# Fitting a minibinder to a bacterial kinase A inhibitor

A phenylalanine on a loop of this bacterial kinase A inhibitor offered a binder both an aromatic ring to lean on and backbone to hydrogen-bond with. Nearby lay strands bearing hydrophobic side chains and loops carrying charged ones.

Target sequence: MVLDLEPLGDRAFLARFPTEDAARAWAATVRNRAFQGVDDVVLAYRSTAVFTDPERCDLDSLERALRTLEPRIHDAEAGARHVVPVLYDGPDLAHVASTLSLSRDEVIDRHAGRDYHVFAVGFLPAFPYAGYLPRELSGLARRAEPRLEVAAGSVAIAGRQTGIYPSKSPGGWHLLGRTPLRIADPEAGRFPIRAGDAIRFQPIDRHEYEARLHERL

Starting 90-residue minibinder: MTSRTARYRLANGSEVVVTLIGNVIAVFIDELDSVREAFEAADEVLRLLRDDPDFPEYRDAYLEDYPVIAFRQHGGKTYLLIERLDDDDL

Backbone model:
């Protein structure tokens, strides 16, 4: 059920929910109804934003329809599942292991040992925010001094979440490893990982990393 | 449910309207021309929130915990959605 629906500026709405499942189901229902003038529906965690073109719809009528829209569970589609190969040679792996009183291999096994739900994809730079980490890996604050430059493909953790840096950017998450895959191509408008998808990390060796370098996800 | 609004003027002279709804910060600006400017605007808004005594709950609002999750431009207007990571207890 929608906790609230709030206007954002003059052409968007934000719907909030008690759970990610509810937000995802509602987002899918809005997409399936194909309301005239709805340009985009953006799911993030427990909220869904609806962006509109006011030249193509009556915003008051749309707002009323959205407030009364019941999420239909059958409208929600299962997200895609992405298997992401990782060479666990990240510069922070040893520090993460030491801080958590785990061996390097225990960190890898726990990180790679579950599917992660993608709660949001940051538009800049298309970073997938996924979780939740096993309890034993959870709770590490970001680095006190973030790196000025984190390499594309870096696989990282912070708090209860894990993610993949899709491009070179600054960042303070702890780097466990790197994937050879290209997980996004903004120039081509290609973003295969979407909110609601799942990510599973697969440990690989350096030979496989090099063989698959720049493979598209 | 309560939304709250703040209004700021950025260093570049742009006026911004900030709507705070739960874990979401929605930023509305008329004048941005690029993705870089959007990122800079988000960062400046978070800094202004950190310093605003009317919003003490945002004293630790830094971009790494408040990623920009959407950037939309339409009709000469820019919308930025920022999501606070620390409120997920799932």
């Amino acid at each position: 059920m929608v906790l609230d629906l709030e206007p954002l500026g003059d052409r968007a709405f934000l719907a909030r929910f008690p759970t990610e499942d509810a937000a995802r189901a509602w987002a899918a229902t809005v997409r399936n109804r194909a309301f005239q003038g709805v340009d985009d529906v953006v799911l993030a965690y427990r909220s869904t934003a609806v962006f509109t073109d006011p030249e193509r719809c009556d915003l008051d009528s749309l707002e009323r329809a959205l407030r009364t829209l019941e999420p239909r569970i059958h409208d929600a589609e299962a997200g895609a599942r992405h298997v992401v190969p990782v060479l666990y040679d990240g510069p922070d792996l040893a520090h993460v292991a030491s801080t958590l009183s785990l061996s390097r291999d225990e960190v890898i096994d726990r990180h790679a040992g579950r599917d992660y739900h993608v709660f949001a994809v940051g538009f800049l730079p298309a970073f997938p925010y996924a979780g939740y980490l096993p309890r034993e890996l959870s709770g590490l604050a970001r680095r006190a001094e973030p790196r000025l430059e984190v390499a594309a493909g870096s696989v990282a953790i912070a708090g209860r979440q894990t993610g993949i840096y899709p491009s070179k950017s600054p960042g303070g998450w702890h780097l466990l490893g790197r994937t050879p895959l290209r997980i996004a191509d903004p120039e081509a408008g290609r973003f295969p990982i979407r909110a609601g998808d799942a990510i599973r990390f697969q440990p690989i060796d350096r030979h496989e990393y090099e063989a698959r370098l720049h493979e598209r996800l | 449910m309560t939304s709250r609004t703040a209004r700021y003027r950025l260093a570049n002279g742009s006026e911004v309207v900030v709507t705070l709804i739960g874990n979401v910060i929605a930023v509305f600006i008329d004048e941005l021309d690029s993705v870089r400017e959007a990122f800079e605007a988000a960062d400046e808004v978070l800094r202004l929130l950190r310093d605003d005594p009317d919003f003490p709950e945002y004293r630790d609002a830094y971009l790494e915990d408040y990623p920009v999750i959407a950037f939309r431009q339409h009709g000469g207007k820019t919308y930025l959605l920022i999501e606070r990571l620390d409120d997920d207890d799932l």

All structures and binding changes described here were computed, and none was measured in an experiment. Each step made one swap in the best design so far, initially the starting binder, and was judged against it.

## 1. R72L

The binder's Arg72, on strand 4, rested against the target's Phe51. With leucine there, the design ranked worse. The model could not place the binder with confidence, leaving no reliable contacts to read. Arginine's reach or charge may have mattered.

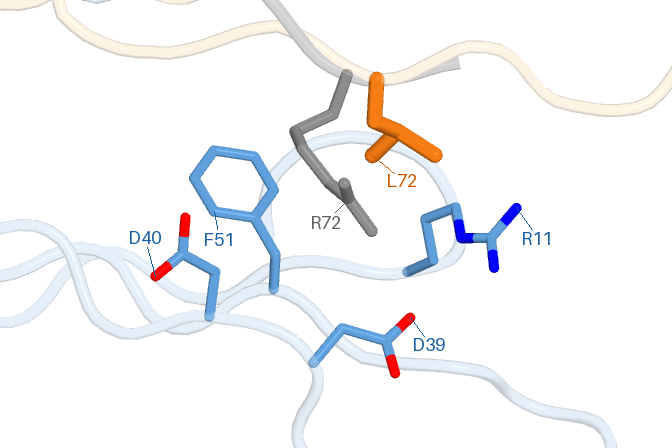
R72L near the target's Arg11, Asp39, Asp40 and Phe51, with the old side chain gray, the new one orange and target residues blue. These views use one predicted model apiece and draw its polar contacts as dashes; the text goes by what most predictions agree on, which may be fewer bonds.

## 2. M1E

Met1, at the binder's N-terminus, only grazed the target's Asp4, Glu6 and Arg16. Glutamate left predicted binding about the same and was not kept. It remained just as peripheral. At the other end, the binder's Asp89 lost its backbone hydrogen bond to the target's Arg160.

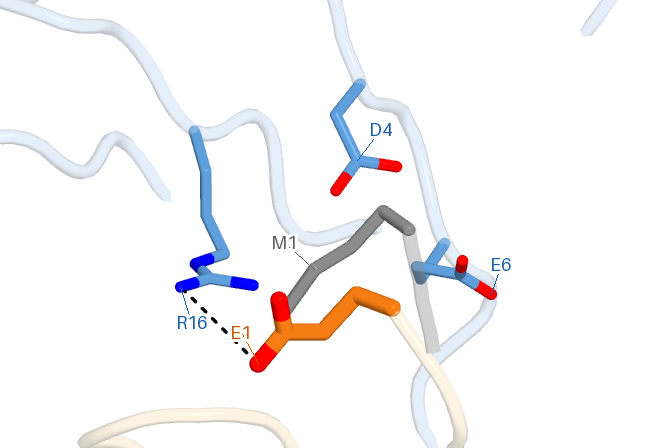
M1E beside the target's Asp4, Glu6 and Arg16.

## 3. L90A

The binder's C-terminal Leu90 lay against the target's Tyr132 and hydrogen-bonded through its backbone to the target's Arg160. Trimming it to alanine made little difference to the ranking, so leucine stayed. Ala90 merely brushed Arg160, and the bond from the binder's Asp89 vanished too, suggesting that the tail contributed little.

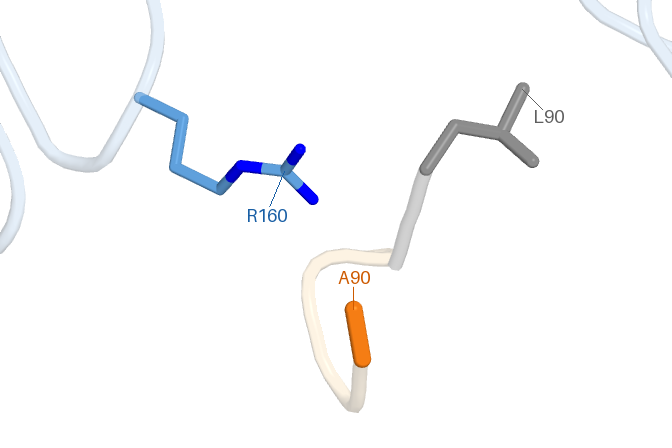
L90A near the target's Arg160, with the old binder superimposed on the new pose.

## 4. H74W

His74, on binder strand 4, touched the target's Asp53. With tryptophan, the design was about as likely to bind, by the model, and the swap was dropped. The larger ring met the target's Arg11, Pro54 and Glu55 instead, apparently an even trade on this polar patch.

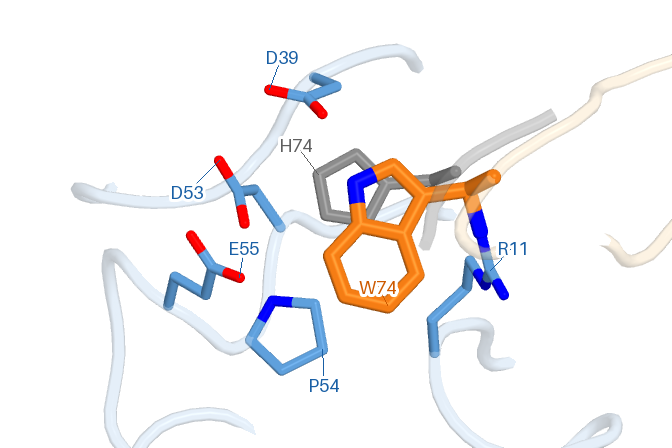
H74W among the target's Arg11, Asp39, Asp53, Pro54 and Glu55.

## 5. R72F

The binder's Arg72, neighbor of the target's Phe51, was next replaced by phenylalanine. Predicted binding was weaker, and again no dependable pose emerged. Both aliphatic and aromatic replacements had now fallen short, hinting that arginine's charge suited the target's nearby Asp39 and Asp40.

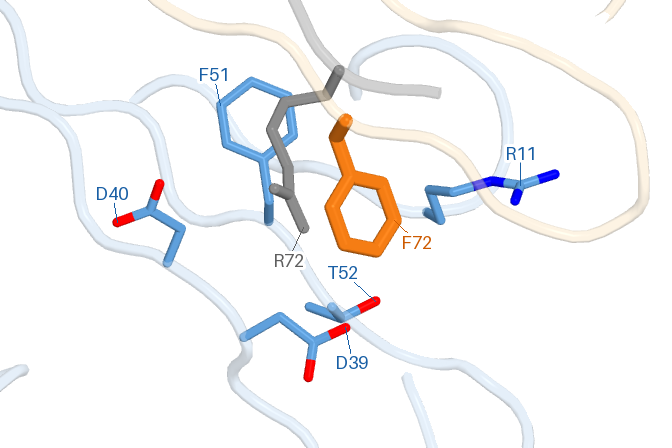
R72F with the target's Arg11, Asp39, Asp40, Phe51 and Thr52.

## 6. G22W

Gly22, in a binder loop, made only glancing contact with the target's Arg16. Tryptophan ranked about level with it and was not adopted. The ring spread over the target's Asp4, Glu6, Leu14 and Arg16, but the binder's Ile69 and Glu83 left the target's Ala44 and Tyr45, respectively. Gains and losses may have cancelled.

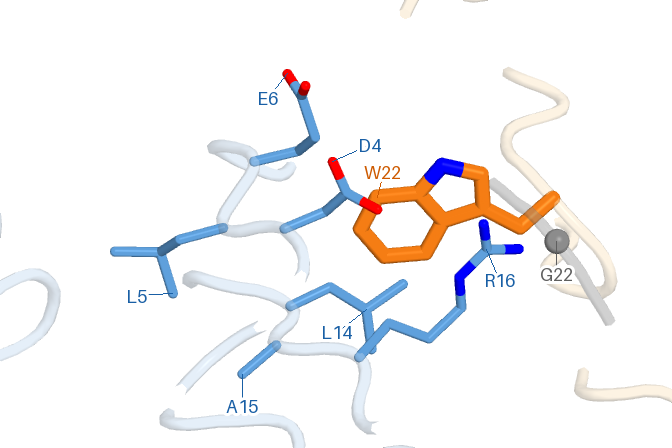
G22W alongside the target's Asp4, Glu6, Leu14 and Arg16.

## 7. G22N

The same binder glycine, at the fringe of the target's Arg16, became asparagine. By the model, this design was less likely to bind, and its placement was uncertain. Perhaps losing glycine carried a cost that tryptophan's broad contact could repay and asparagine could not.

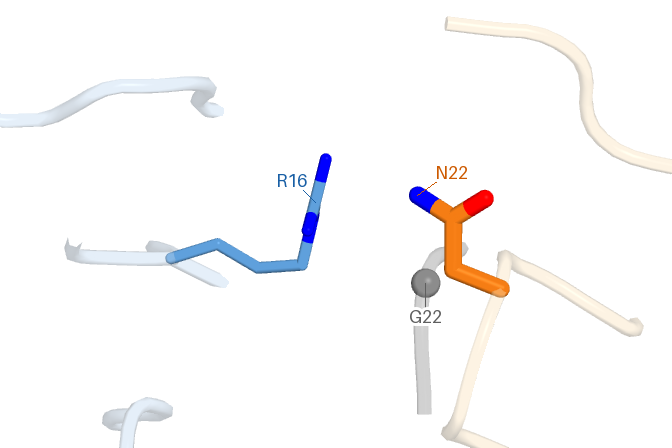
G22N near the target's Arg16.

## 8. E83H

Glu83, on binder strand 5, sat against the target's Tyr45. Histidine improved the modelled interface and was carried forward. It touched the target's Ala44 as well as Tyr45, while the binder's His74 picked up the target's Arg11. A largely neutral ring probably suited this uncharged patch better than a carboxylate.

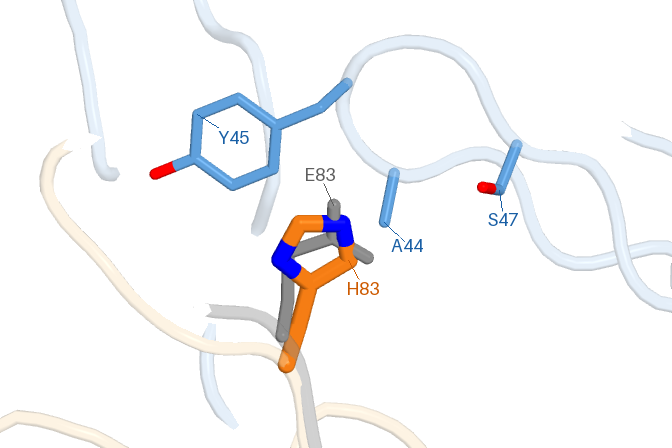
E83H with the target's Ala44, Tyr45 and Ser47.

## 9. F71R

The binder's Phe71, on strand 4, contacted the target's Phe123. Arginine made predicted binding stronger and joined E83H in the best design so far. It kept the Phe123 contact, as arginine can against an aromatic ring. Elsewhere, the binder's Ile21 reached the target's Leu8, its Leu81 met the target's Val42, and its His83 hydrogen-bonded to the target's Ser47. The gain may have come from this closer overall seating.

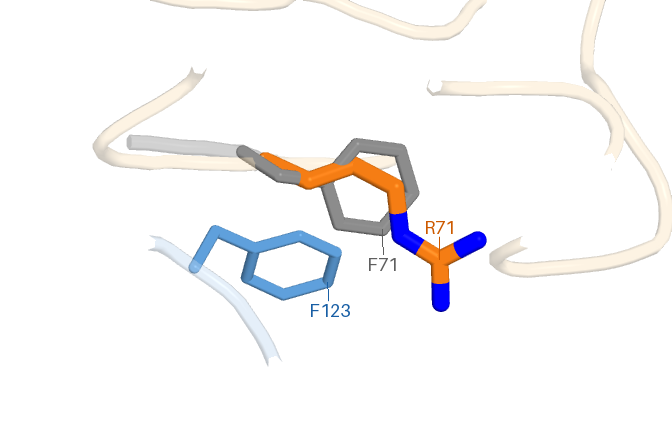
F71R beside the target's Phe123.

## 10. E64Y

Glu64, in a binder loop, formed a salt bridge with the target's Arg142, hydrogen-bonded to the backbone of its Gly172, and touched its Gly171 and Trp173. When tyrosine took over, the modelled interface deteriorated. Tyr64 retained only Arg142, through packing and a backbone hydrogen bond, and the binder's Arg72 lost a salt bridge to the target's Asp40. The carboxylate had probably been this loop's anchor.

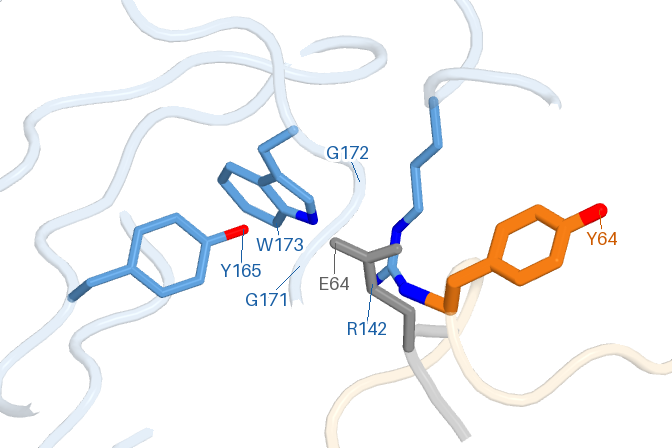
E64Y among the target's Arg142, Tyr165, Gly171, Gly172 and Trp173.

## 11. F28E

Phe28, on binder strand 3, scarcely reached the target's Asp10. The glutamate variant ranked worse. Glu28 found no lasting partner, and the binder's Leu81 came off the target's Val42. Repulsion from Asp10 or disturbed packing within the binder could have been responsible.

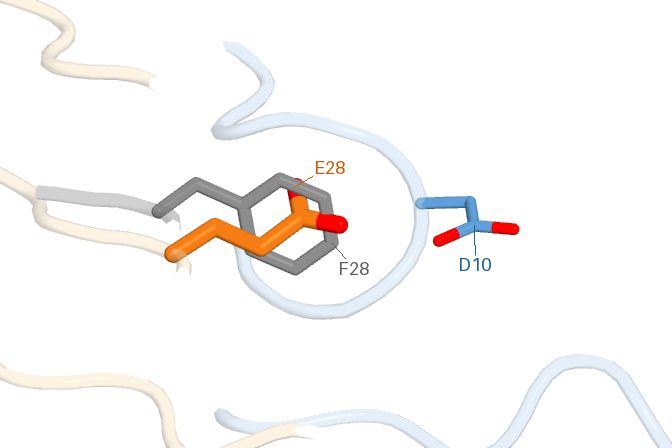
F28E near the target's Asp10.

## 12. T2K

Thr2, near the binder's N-terminus, had no consistent contact with the target. Predicted binding weakened with lysine. Lys2 had no steady partner either, yet the binder's Ile21, Glu64 and Val68 lost packing with the target's Leu8, Gly171 and Phe123, respectively. Nothing at position 2 explained these scattered losses.

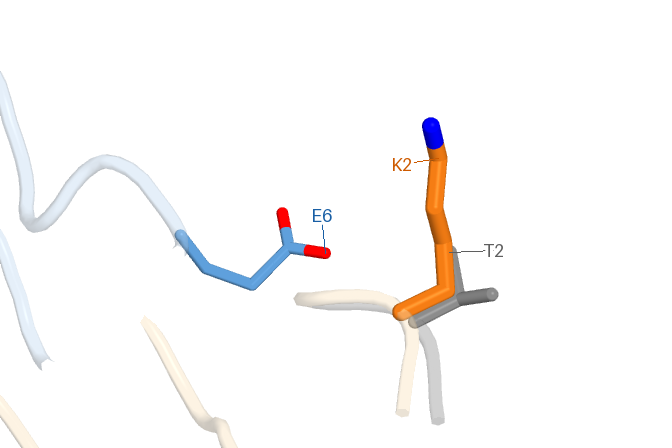
T2K near the target's Glu6.

## 13. Y79S

The binder's Tyr79, on strand 5, leaned on the target's Arg11 and Phe51. Serine left the design less likely to bind, by the model. Ser79 touched only Phe51. The binder's Arg71 abandoned the target's Phe123 for its Asp40 and Phe51, both of which the binder's Arg72 lost. Tyrosine's bulk seemed to have kept these neighbors in place.

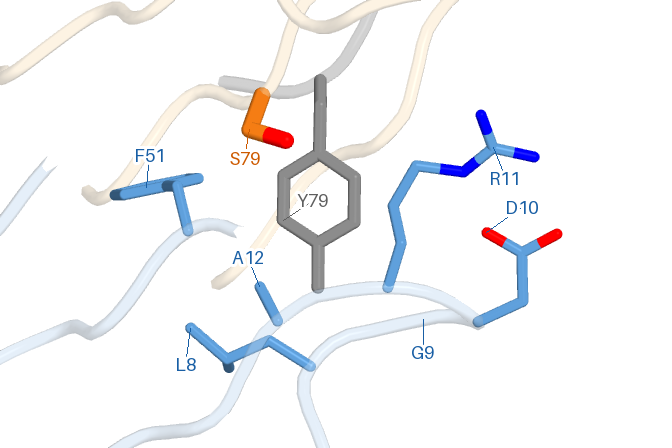
Y79S with the target's Leu8, Asp10, Arg11 and Phe51.

## 14. A26L

Ala26, on binder strand 3, touched the target's Leu8. With leucine, the modelled interface improved greatly, and the swap was carried forward. Leu26 spanned the target's Leu8 and Phe51, probably filling a hydrophobic gap that alanine had left open. The binder's Ile69 also gained the target's Val42, and its His74 hydrogen-bonded to the target's Arg11.

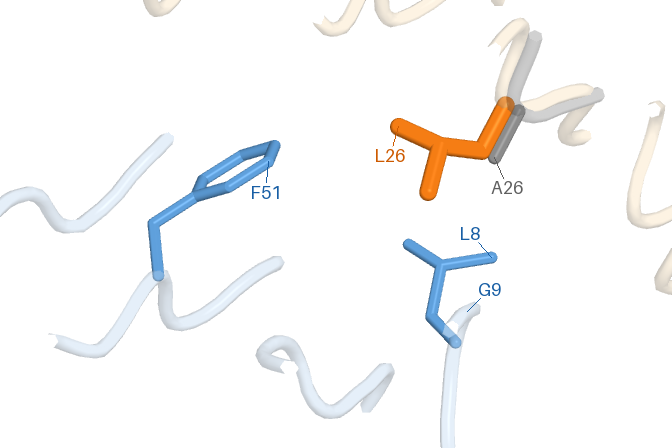
A26L with the target's Leu8, Gly9 and Phe51.

## 15. L85G

Leu85, in the loop after binder strand 5, nestled against the target's Tyr45 and Tyr129. Glycine ranked far worse. It only skimmed Tyr45, and the binder's Glu64 and Asp65 stopped packing against the target's Arg142. New hydrogen bonds from Glu64 evidently did not make up for the likely cost of uncovering the tyrosines and loosening the loop.

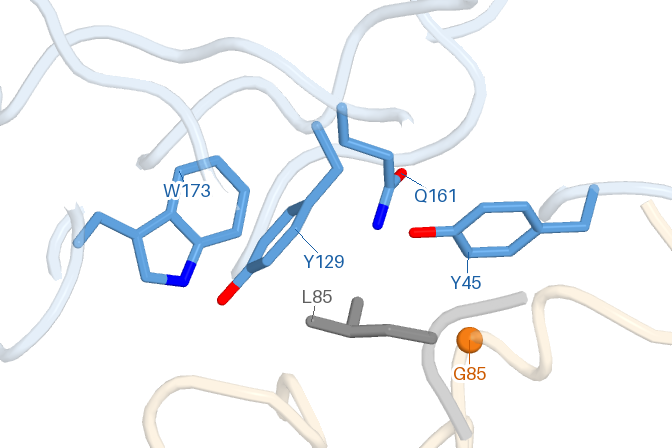
L85G among the target's Tyr45, Tyr129, Gln161 and Trp173.

## 16. V68W

Val68, in the loop before binder strand 4, touched the target's Phe123 and shared a backbone-to-backbone hydrogen bond with it. Tryptophan made predicted binding far weaker. The binder shifted, the bond disappeared, and Trp68 made only faint contact with the target's Val42, Val121, Gly122 and Phe123. The ring was probably too large to let the backbones meet.

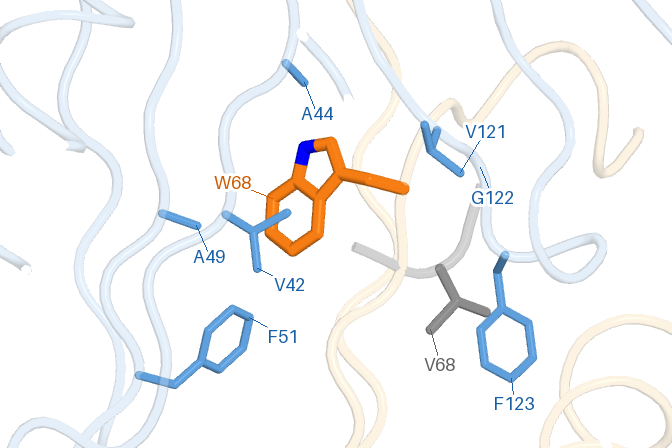
V68W near the target's Val42, Val121, Gly122 and Phe123, with the old binder superimposed on the new pose.

## 17. D87E

Asp87, in the binder's tail, lightly brushed the target's Arg160. Glutamate left the modelled interface about as good as before and was not kept. The longer side chain skirted the target's Tyr45, Arg46, Tyr132 and Arg160 without engaging them firmly, consistent with a loosely held tail.

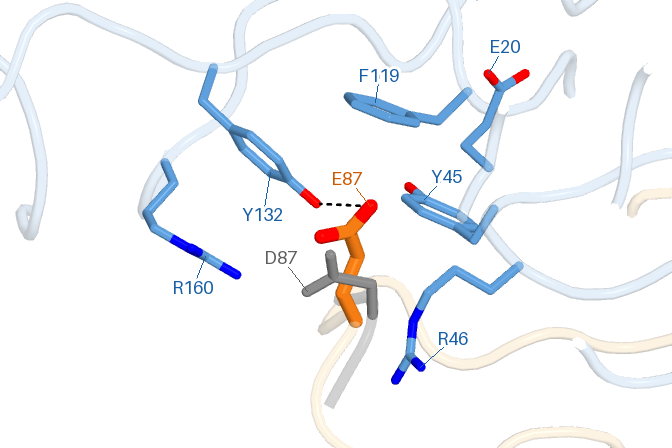
D87E near the target's Tyr45, Arg46, Tyr132 and Arg160.

## The resulting design

The best design overall carried A26L+F71R+E83H. It ranked far better than the start, and its predicted interface was confident.

Final sequence: MTSRTARYRLANGSEVVVTLIGNVILVFIDELDSVREAFEAADEVLRLLRDDPDFPEYRDAYLEDYPVIARRQHGGKTYLLIHRLDDDDL

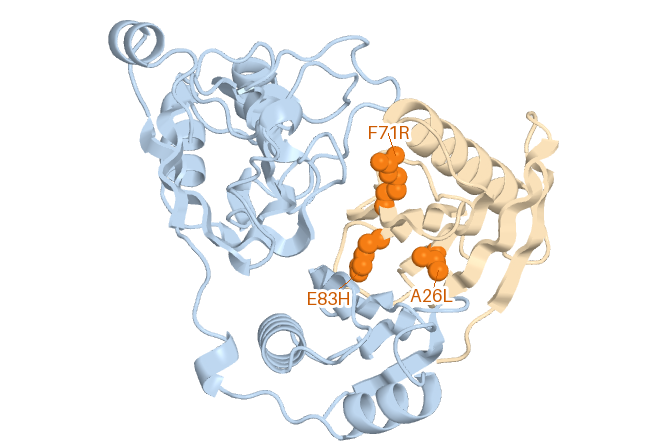
The final complex, with the target pale blue, the binder pale orange and side chains that differ from the start as orange spheres.

## What this target wants

The predictions favored hydrophobic side chains sized to their space: leucine at binder position 26 across the target's Leu8 and Phe51, leucine at 85 against its Tyr45 and Tyr129, and a compact valine at 68, pairing backbones with its Phe123. The binder's Val35 and Phe39 also covered the target's Phe123 and Leu124, though neither was varied.

Around these, the model preferred glutamate at binder position 64 for the target's Arg142 and Gly172, arginine at 71 against its Phe123, and arginine at 72, which ended up on its Phe51 and salt-bridged to its Asp39. It also favored tyrosine at 79 by the target's Asp10 and Arg11, and histidine at 83 for its Ala44, Tyr45 and Ser47.

The predictions argued against bulk at binder position 68, small residues at 79 or 85, and uncharged replacements at 64 or 72. G22N, F28E and T2K also ranked worse, so positions with little target contact were not automatically free to change. Extra contact from tryptophan at 22 or 74, and swaps at 1, 87 and 90, brought no predicted gain.